Antibody Fv variants against an ArsR-type helix-turn-helix protein

The starting design was an antibody Fv modelled against a largely helical surface of an HTH arsR-type domain-containing protein from Pseudomonadota. All structures and outcomes described here were computed, and none came from an assay.

Target sequence: MNTVVTPADPQWVVKALCALAQINRLNVFRLLVVAGQDGMYPGDMAVALGVPSNSLSFHLKELLHCELVSQEREGRNLRYRANLSRMQNLLVFLTDECCKGQACFELPSIDCQDPDCESESERKVKSKSLSV

Starting design: VH: QVQLVQSGAEVKKPGASVKVSCKASGYTFLLHLIHWVRQAPGQGLEWVGWINPVDDDTFYAQKFRGRVTMTRDTSISTAYMELSRLRSDDTAVYYCARMGLFKLPGALDYWGRGTLVTVSS VL: QAVLTQPPSVSGAPGQRVTISCTGSSSNIDVGYMVHWYQQLPGTAPKLLIYGNNKRPHGVPDRFSGSKSGTSASLAITGLQAEDEADYYCQSNDSISGALVFGGGTQLTVL

Predicted starting complex, target first:
Amino acid sequence: MNTVVTPADPQWVVKALCALAQINRLNVFRLLVVAGQDGMYPGDMAVALGVPSNSLSFHLKELLHCELVSQEREGRNLRYRANLSRMQNLLVFLTDECCKGQACFELPSIDCQDPDCESESERKVKSKSLSV
Amino acid sequence: QVQLVQSGAEVKKPGASVKVSCKASGYTFLLHLIHWVRQAPGQGLEWVGWINPVDDDTFYAQKFRGRVTMTRDTSISTAYMELSRLRSDDTAVYYCARMGLFKLPGALDYWGRGTLVTVSS
Amino acid sequence: QAVLTQPPSVSGAPGQRVTISCTGSSSNIDVGYMVHWYQQLPGTAPKLLIYGNNKRPHGVPDRFSGSKSGTSASLAITGLQAEDEADYYCQSNDSISGALVFGGGTQLTVL
């Protein structure tokens, strides 16, 4: 049972942000986020981005080194996936202490659709729909 | 709404050059490759190459290397394909098409209506 | 330039099911490369019909479906209608040349 998220190492956070600070690596990461658990093979990523295979391999190694992506060997092929737990660690670090505990953006913003994000006056207005 | 609007039909003599334009709208021009695909009358689709608008990088089909040049003007979201030393077998409709990225990776998801280039002696 | 192999023509009556094959090699229809399909109605530009082997863009009826197995892909059309009369192209990438690769095209006739 996971009760506490270990705080991200600030040095790791800097490395992760540096890895994402390049357009091809950013787009690779976003491709893998959208692909979800299915992941993607390098060939399909290269086609979508217009990036040569050797250049793509270099970008994937950079993302792999900082653990923003994972790889799974399937015979002669490598399947890549976004590492969603590390992505969560990065986002949590960047938003720690944000808005005095109120969620301020979409990714943890599923929390903003939490009833706690709505004020008591907004809830009272909903229960008093006849006042309209 | 994504649109690719191409320049009008061209008639050229053998040995001339043609430059076809493709104006993009309705999306972030720099994010997506623009591919060029041609279709000779009664024939199938033949890939010519692509340009990456963000860095002006290009990749051409071997058949066209040395004769095709793809460029873009990011200030007006327009891609260009120039084909030189035209021959009669270059007569075709030339399409521009956008490469899908995040939701439709690797598919040509939007196409221009095509530009007919006729090469006649 | 490499070409994926499609039958030149297929035909079917309204309401029938037809399939269009697309055969390549391990360099272009393999686990590492997706297959996409385009419909070209007479006198028009191609339109994306199936992407990522088997997915439909918005607006494409569910009677169109795609599949991929080994070095082959297939487009199936059920409940054939007169407006399905068109040319159909498969597309993948060739890992050897790095080029985009189309099939030769299949003319569908609705009898």
């Amino acid at each position: 049972m996971n009760t506490v998220v270990t705080p991200a190492d600030p040095q790791w956070v800097v490395k992760a942000l540096c890895a994402l600070a390049q357009i091809n690596r950013l787009n690779v990461f976003r491709l893998l986020v959208v692909a979800g658990q299915d992941g993607m093979y390098p060939g399909d990523m290269a086609v979508a981005l217009g990036v040569p295979s050797n250049s793509l391999s270099f970008h994937l190694k950079e993302l792999l080194h900082c653990e923003l992506v994972s790889q799974e060997r399937e015979g002669r092929n490598l399947r890549y996936r976004a590492n969603l737990s590390r992505m969560q660690n990065l986002l949590v670090f960047l938003t720690d202490e944000c808005c005095k505990g109120q969620a301020c953006f979409e990714l943890p913003s599923i929390d903003c659709q939490d009833p706690d994000c709505e004020s008591e006056s907004e809830r009272k207005v909903k229960s008093k729909s006849l006042s309209v | 709404q994504v649109q690719l609007v191409q320049s009008g039909a061209e008639v050229k003599k053998p040995g001339a050059s043609v430059k076809v334009s493709c104006k993009a709208s309705g999306y972030t021009f720099l994010l997506h490759l623009i591919h060029w695909v041609r279709q000779a009358p009664g024939q199938g689709l033949e890939w010519v190459g692509w340009i990456n608008p963000v860095d002006d990088d290009t990749f051409y089909a071997q058949k066209f290397r040395g004769r095709v040049t793809m460029t873009r003007d990011t200030s007006i979201s327009t891609a260009y394909m120039e084909l030189s030393r035209l021959r009669s077998d270059d007569t075709a409709v030339y399409y521009c098409a956008r490469m899908g990225l995040f939701k439709l990776p690797g598919a040509l998801d939007y196409w221009g209506r095509g530009t007919l280039v006729t090469v006649s002696s | 330039q490499a070409v994926l192999t499609q039958p030149p023509s297929v035909s079917g009556a309204p309401g029938q099911r037809v399939t269009i094959s697309c055969t390549g090699s391990s360099s272009n229809i393999d686990v590492g490369y997706m297959v996409h399909w385009y419909q070209q109605l007479p006198g028009t530009a191609p339109k994306l019909l199936i992407y990522g082997n088997n997915k439909r863009p918005h607006g494409v009826p569910d009677r169109f479906s795609g599949s991929k197995s080994g070095t082959s892909a297939s487009l199936a059309i059920t409940g054939l209608q007169a407006e399905d009369e068109a040319d159909y192209y498969c597309q993948s990438n060739d890992s050897i040349s790095g080029a985009l690769v189309f099939g030769g095209g299949t003319q569908l006739t609705v009898l």

Binder residues carry the prefix HC (heavy chain) or LC (light chain), and unprefixed residues belong to the target. Numbering is sequential along each chain and follows no antibody scheme.

In the starting model, CDR-H3 laid HC F102 against N27, R30 and L31, HC L101 against L31, A48 and L49, HC M99 against A48, and HC P105 against L31 and M40. HC L33 covered L49 and G50, and HC W50 also met G50. On the light chain, LC V31 rested on Y41 and N77, LC Y33 on G43 and LC N93 on V47, while LC M34 lay against D44 and formed a backbone hydrogen bond to it. Each step was made on the running best and compared with it.

Step 1, LC V31A, was predicted to be advantageous. The alanine gave up the valine's packing on Y41 and N77 and only grazed R76 and N77, while neighbouring LC D30 gained a backbone hydrogen bond to R76. A smaller side chain may have let CDR-L1 settle more favourably against the target. The edit was carried forward.

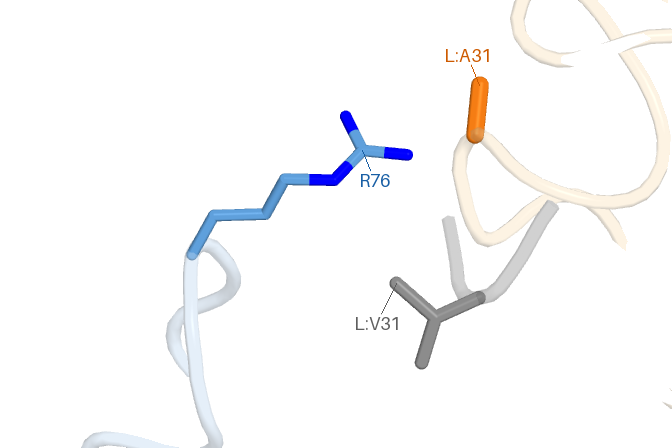
LC V31A near target R76, with the old binder laid onto the new pose, the old side chain in gray, the new one in orange and the target in blue. In every panel, a dashed line is a polar contact in that particular model; the text counts only contacts that most of the models share.

In step 2, HC L104H was also predicted to be advantageous and was kept. Neither leucine nor histidine held a steady contact with the target from this CDR-H3 position, so the contacts did not explain the gain.

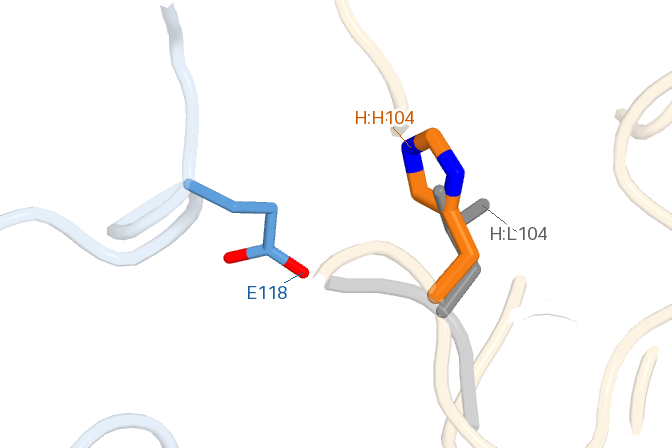
HC L104H, shown with target E118.

Step 3 combined HC L101I with LC K55F and was predicted to be severely damaging. The isoleucine still reached L31 but no longer A48 or L49, perhaps because it branches closer to the backbone than leucine. In CDR-L2, LC K55 had formed a salt bridge with D38, which the uncharged phenylalanine merely brushed. Either loss could have been responsible, and neither edit was kept.

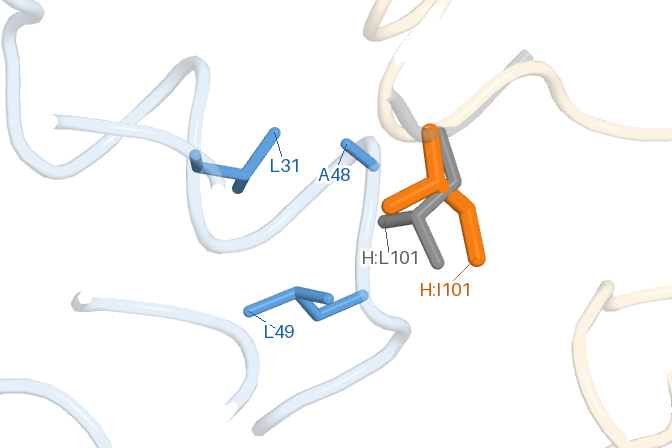
HC L101I with target L31, A48 and L49.

HC F102W and LC M34K, paired in step 4, were predicted to be damaging. Tryptophan met N27, R30 and L31 as phenylalanine had. The lysine stayed against D44 and formed a salt bridge with it, but lacked the methionine's contact with M40 and its backbone hydrogen bond to D44. The bridge from LC K55 to D38 also disappeared. The new charge pair apparently did not offset the other changes, and the running best stood.

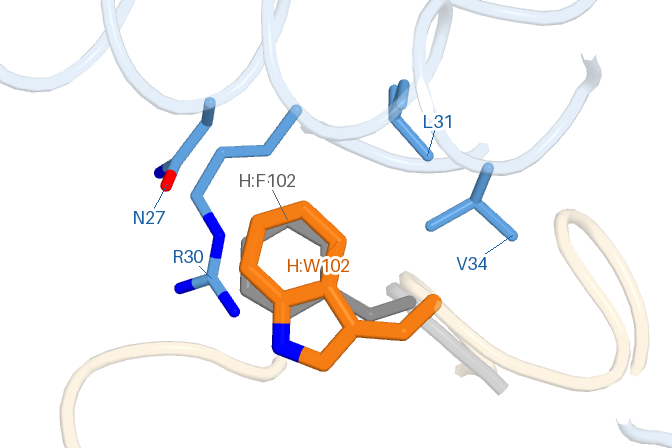
HC F102W with target N27, R30, L31 and V34.

For HC F102P, made alone in step 5, the prediction was again damaging. Proline retained R30 and L31 but exchanged N27 for V34. Around it, HC L101 gained N27 and lost A48, HC P105 gained L31, and LC Y33 lost V47. The small, rigid ring probably redistributed packing that the aromatic side chain had supported, and phenylalanine was retained.

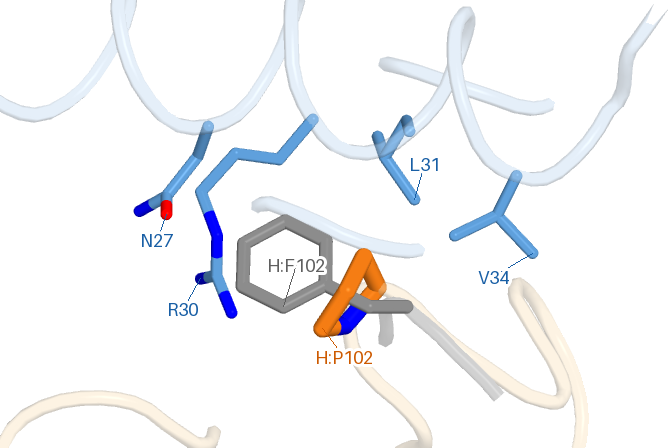
HC F102P beside target N27, R30, L31 and V34.

Step 6 introduced HC K103P, which was predicted to be highly damaging. The lysine had lain along E118 and E120 and hydrogen-bonded to the E118 backbone, whereas proline made only a glancing contact with V34. HC P105 gained V34 and both LC Y33 and LC N93 engaged D44, although LC Y33 left V47. A long, positive side chain likely suited this acidic stretch, which proline could not reach. The edit was discarded.

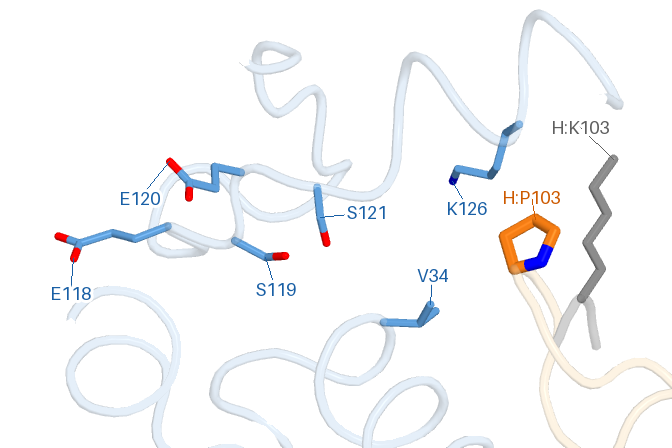
HC K103P with target residues including V34, E118 and E120.

Together, LC D30G and LC Y33F in step 7 were predicted to be advantageous. Glycine relinquished the aspartate's salt bridge and backbone hydrogen bond to R76, while phenylalanine sat on G43 and V47 just as tyrosine had. The hydroxyl therefore seemed unnecessary on this nonpolar patch, but the contacts did not account for the improvement, and neither edit could be credited alone. Both entered the running best.

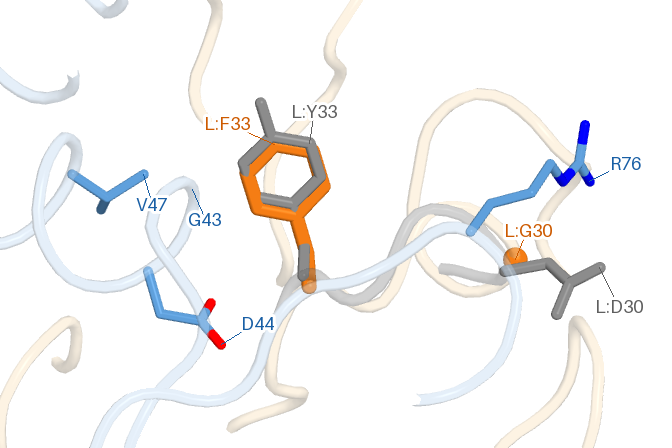
LC Y33F and LC D30G with target G43, D44, V47 and R76.

Step 8, HC G100F with LC N93V, was predicted to be severely damaging. Beforehand, the glycine had lightly touched A48 and the asparagine had rested on V47. The edited Fv could not be placed on the target with confidence, so its contacts could not be interpreted. A bulky ring may have disturbed CDR-H3, although the light-chain edit could also have contributed. Both were dropped.

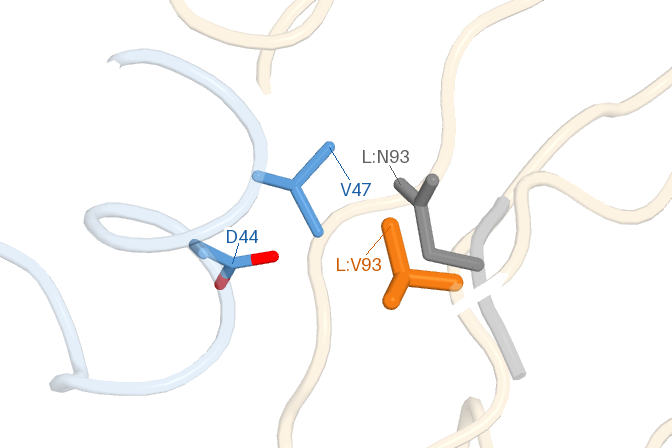
LC N93V with target D44 and V47.

In step 9, HC K103P was paired with LC H58S, and the predicted effect was strongly damaging. The lysine's hydrogen bond and packing with E118 were lost, as was the salt bridge it made with E122 in this background. Proline again skimmed V34, HC P105 settled against that residue, and the pose shifted. The serine lost only a faint contact with D116. Given step 6, the proline was the likelier cause, and the running best was unchanged.

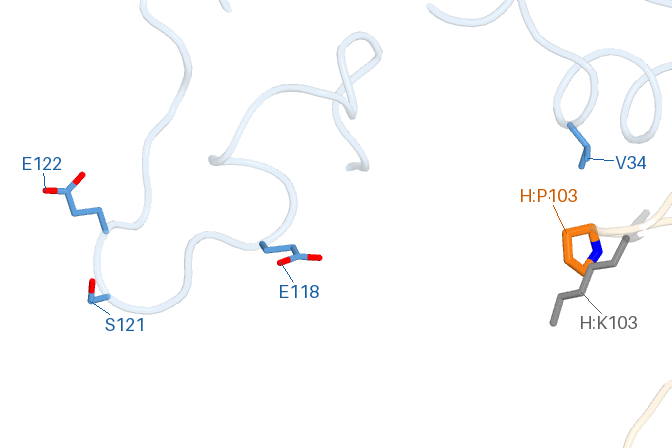
HC K103P with target V34, E118, S121 and E122.

HC L33H and LC F33N were predicted to be damaging when combined in step 10. In CDR-H1, histidine stayed on G50 but replaced the leucine's packing against L49 with a hydrogen bond to its backbone. The asparagine left G43 and V47 for D44. Elsewhere, LC G30 and LC N93 gained hydrogen bonds to N77 and D44 respectively, LC L100 reached V47, and HC P105 lost M40. The added polar contacts seemed a poor exchange for nonpolar packing, though the two edits were not separated. Neither was kept.

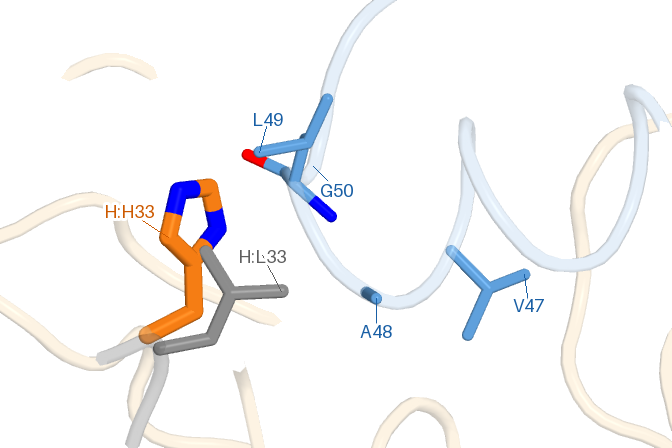
HC L33H with target V47, A48, L49 and G50.

Step 11 consisted of HC G100P, predicted to be highly damaging. Like glycine, proline scarcely met A48, but HC M99 lost A48 and HC F102 lost N27, which HC L101 picked up. This suggested that the position mattered through loop shape, since glycine permits backbone angles that proline cannot adopt. Glycine remained.

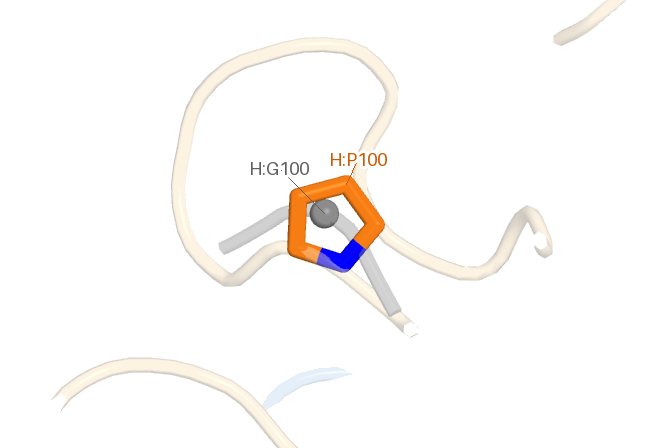
HC G100P, with no target residue close enough to be drawn.

HC Y110R, in step 12, was predicted to be tolerated, with essentially no change. Neither residue made a lasting target contact, consistent with a position outside the interface. The running best kept its tyrosine.

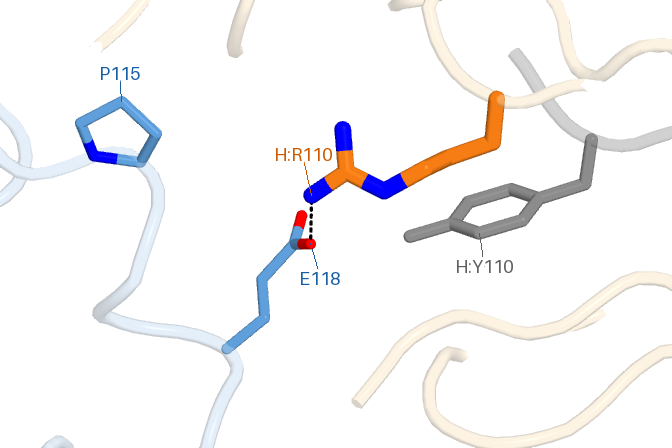
HC Y110R with target P115 and E118.

Step 13 joined HC F102W to LC R56W and was predicted to be damaging. The pose shifted, and HC W102 held R30 but not N27 or L31. LC R56 had had no steady partner on the target, and its replacement only brushed E120, K124 and S127. As in step 4, the larger ring in CDR-H3 may have fitted less well, but it was never tested alone. The pair was set aside.

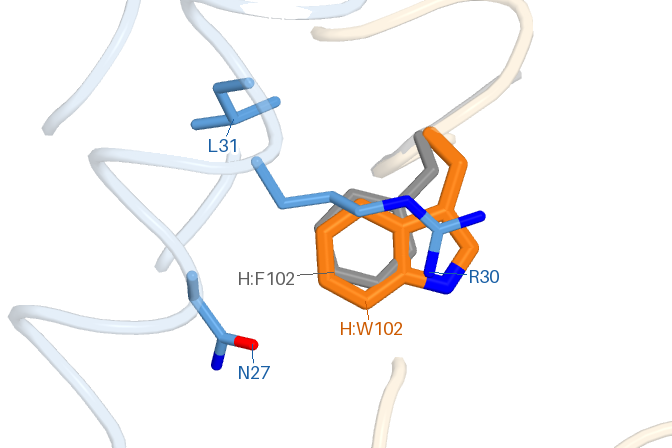
HC F102W with target N27, R30 and L31, the old binder laid onto the new pose.

In step 14, LC M34E was predicted to be damaging. Glutamate preserved the packing and backbone hydrogen bond with D44 but brought a negative charge close to that aspartate, and both it and HC P105 lost contact with M40. Repulsion probably contributed. Because the lysine in step 4 had also lost M40, the methionine's nonpolar contact may have mattered as well. The edit was not kept.

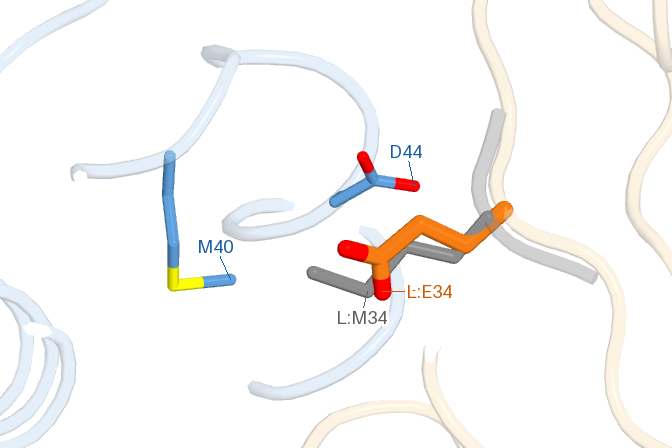
LC M34E with target M40 and D44.

The best design overall was that of step 7, carrying HC L104H, LC D30G, LC V31A and LC Y33F. It ranked far above the starting design, and its interface was predicted with confidence.

Final design: VH: QVQLVQSGAEVKKPGASVKVSCKASGYTFLLHLIHWVRQAPGQGLEWVGWINPVDDDTFYAQKFRGRVTMTRDTSISTAYMELSRLRSDDTAVYYCARMGLFKHPGALDYWGRGTLVTVSS VL: QAVLTQPPSVSGAPGQRVTISCTGSSSNIGAGFMVHWYQQLPGTAPKLLIYGNNKRPHGVPDRFSGSKSGTSASLAITGLQAEDEADYYCQSNDSISGALVFGGGTQLTVL

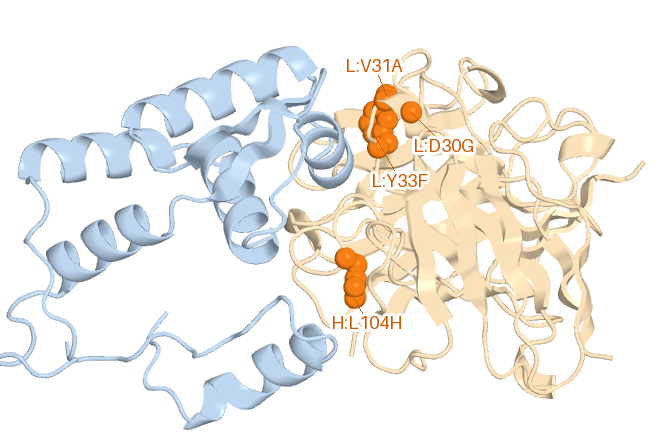
The whole final complex, with the target in pale blue, the binder in pale orange and the side chains that differ from the start as orange spheres.

Overall, the predictions favoured a nonpolar interface flanked by positive charges. CDR-H3 carried much of it, with leucine at HC 101 spanning L31, A48 and L49, phenylalanine at HC 102 on N27, R30 and L31, and glycine at HC 100 apparently preserving the loop's shape. Nonpolar side chains were also preferred at HC L33 against L49 and G50, LC F33 against G43 and V47, and LC M34 against M40 and D44. HC W50, HC M99 and HC P105 added packing but were never varied. HC K103 engaged E118 and E122, and LC K55 paired with D38. The best variant also had small residues at LC 30 and LC 31 and histidine at HC 104. The preferences at HC 33, HC 101, LC 30, LC 33 and LC 55 rested on paired edits and were less certain. The predictions argued against proline at HC 100, HC 102 or HC 103 and an acidic residue at LC 34, and more tentatively against tryptophan at HC 102, lysine at LC 34, and polar replacements for the side chains covering V47 and L49.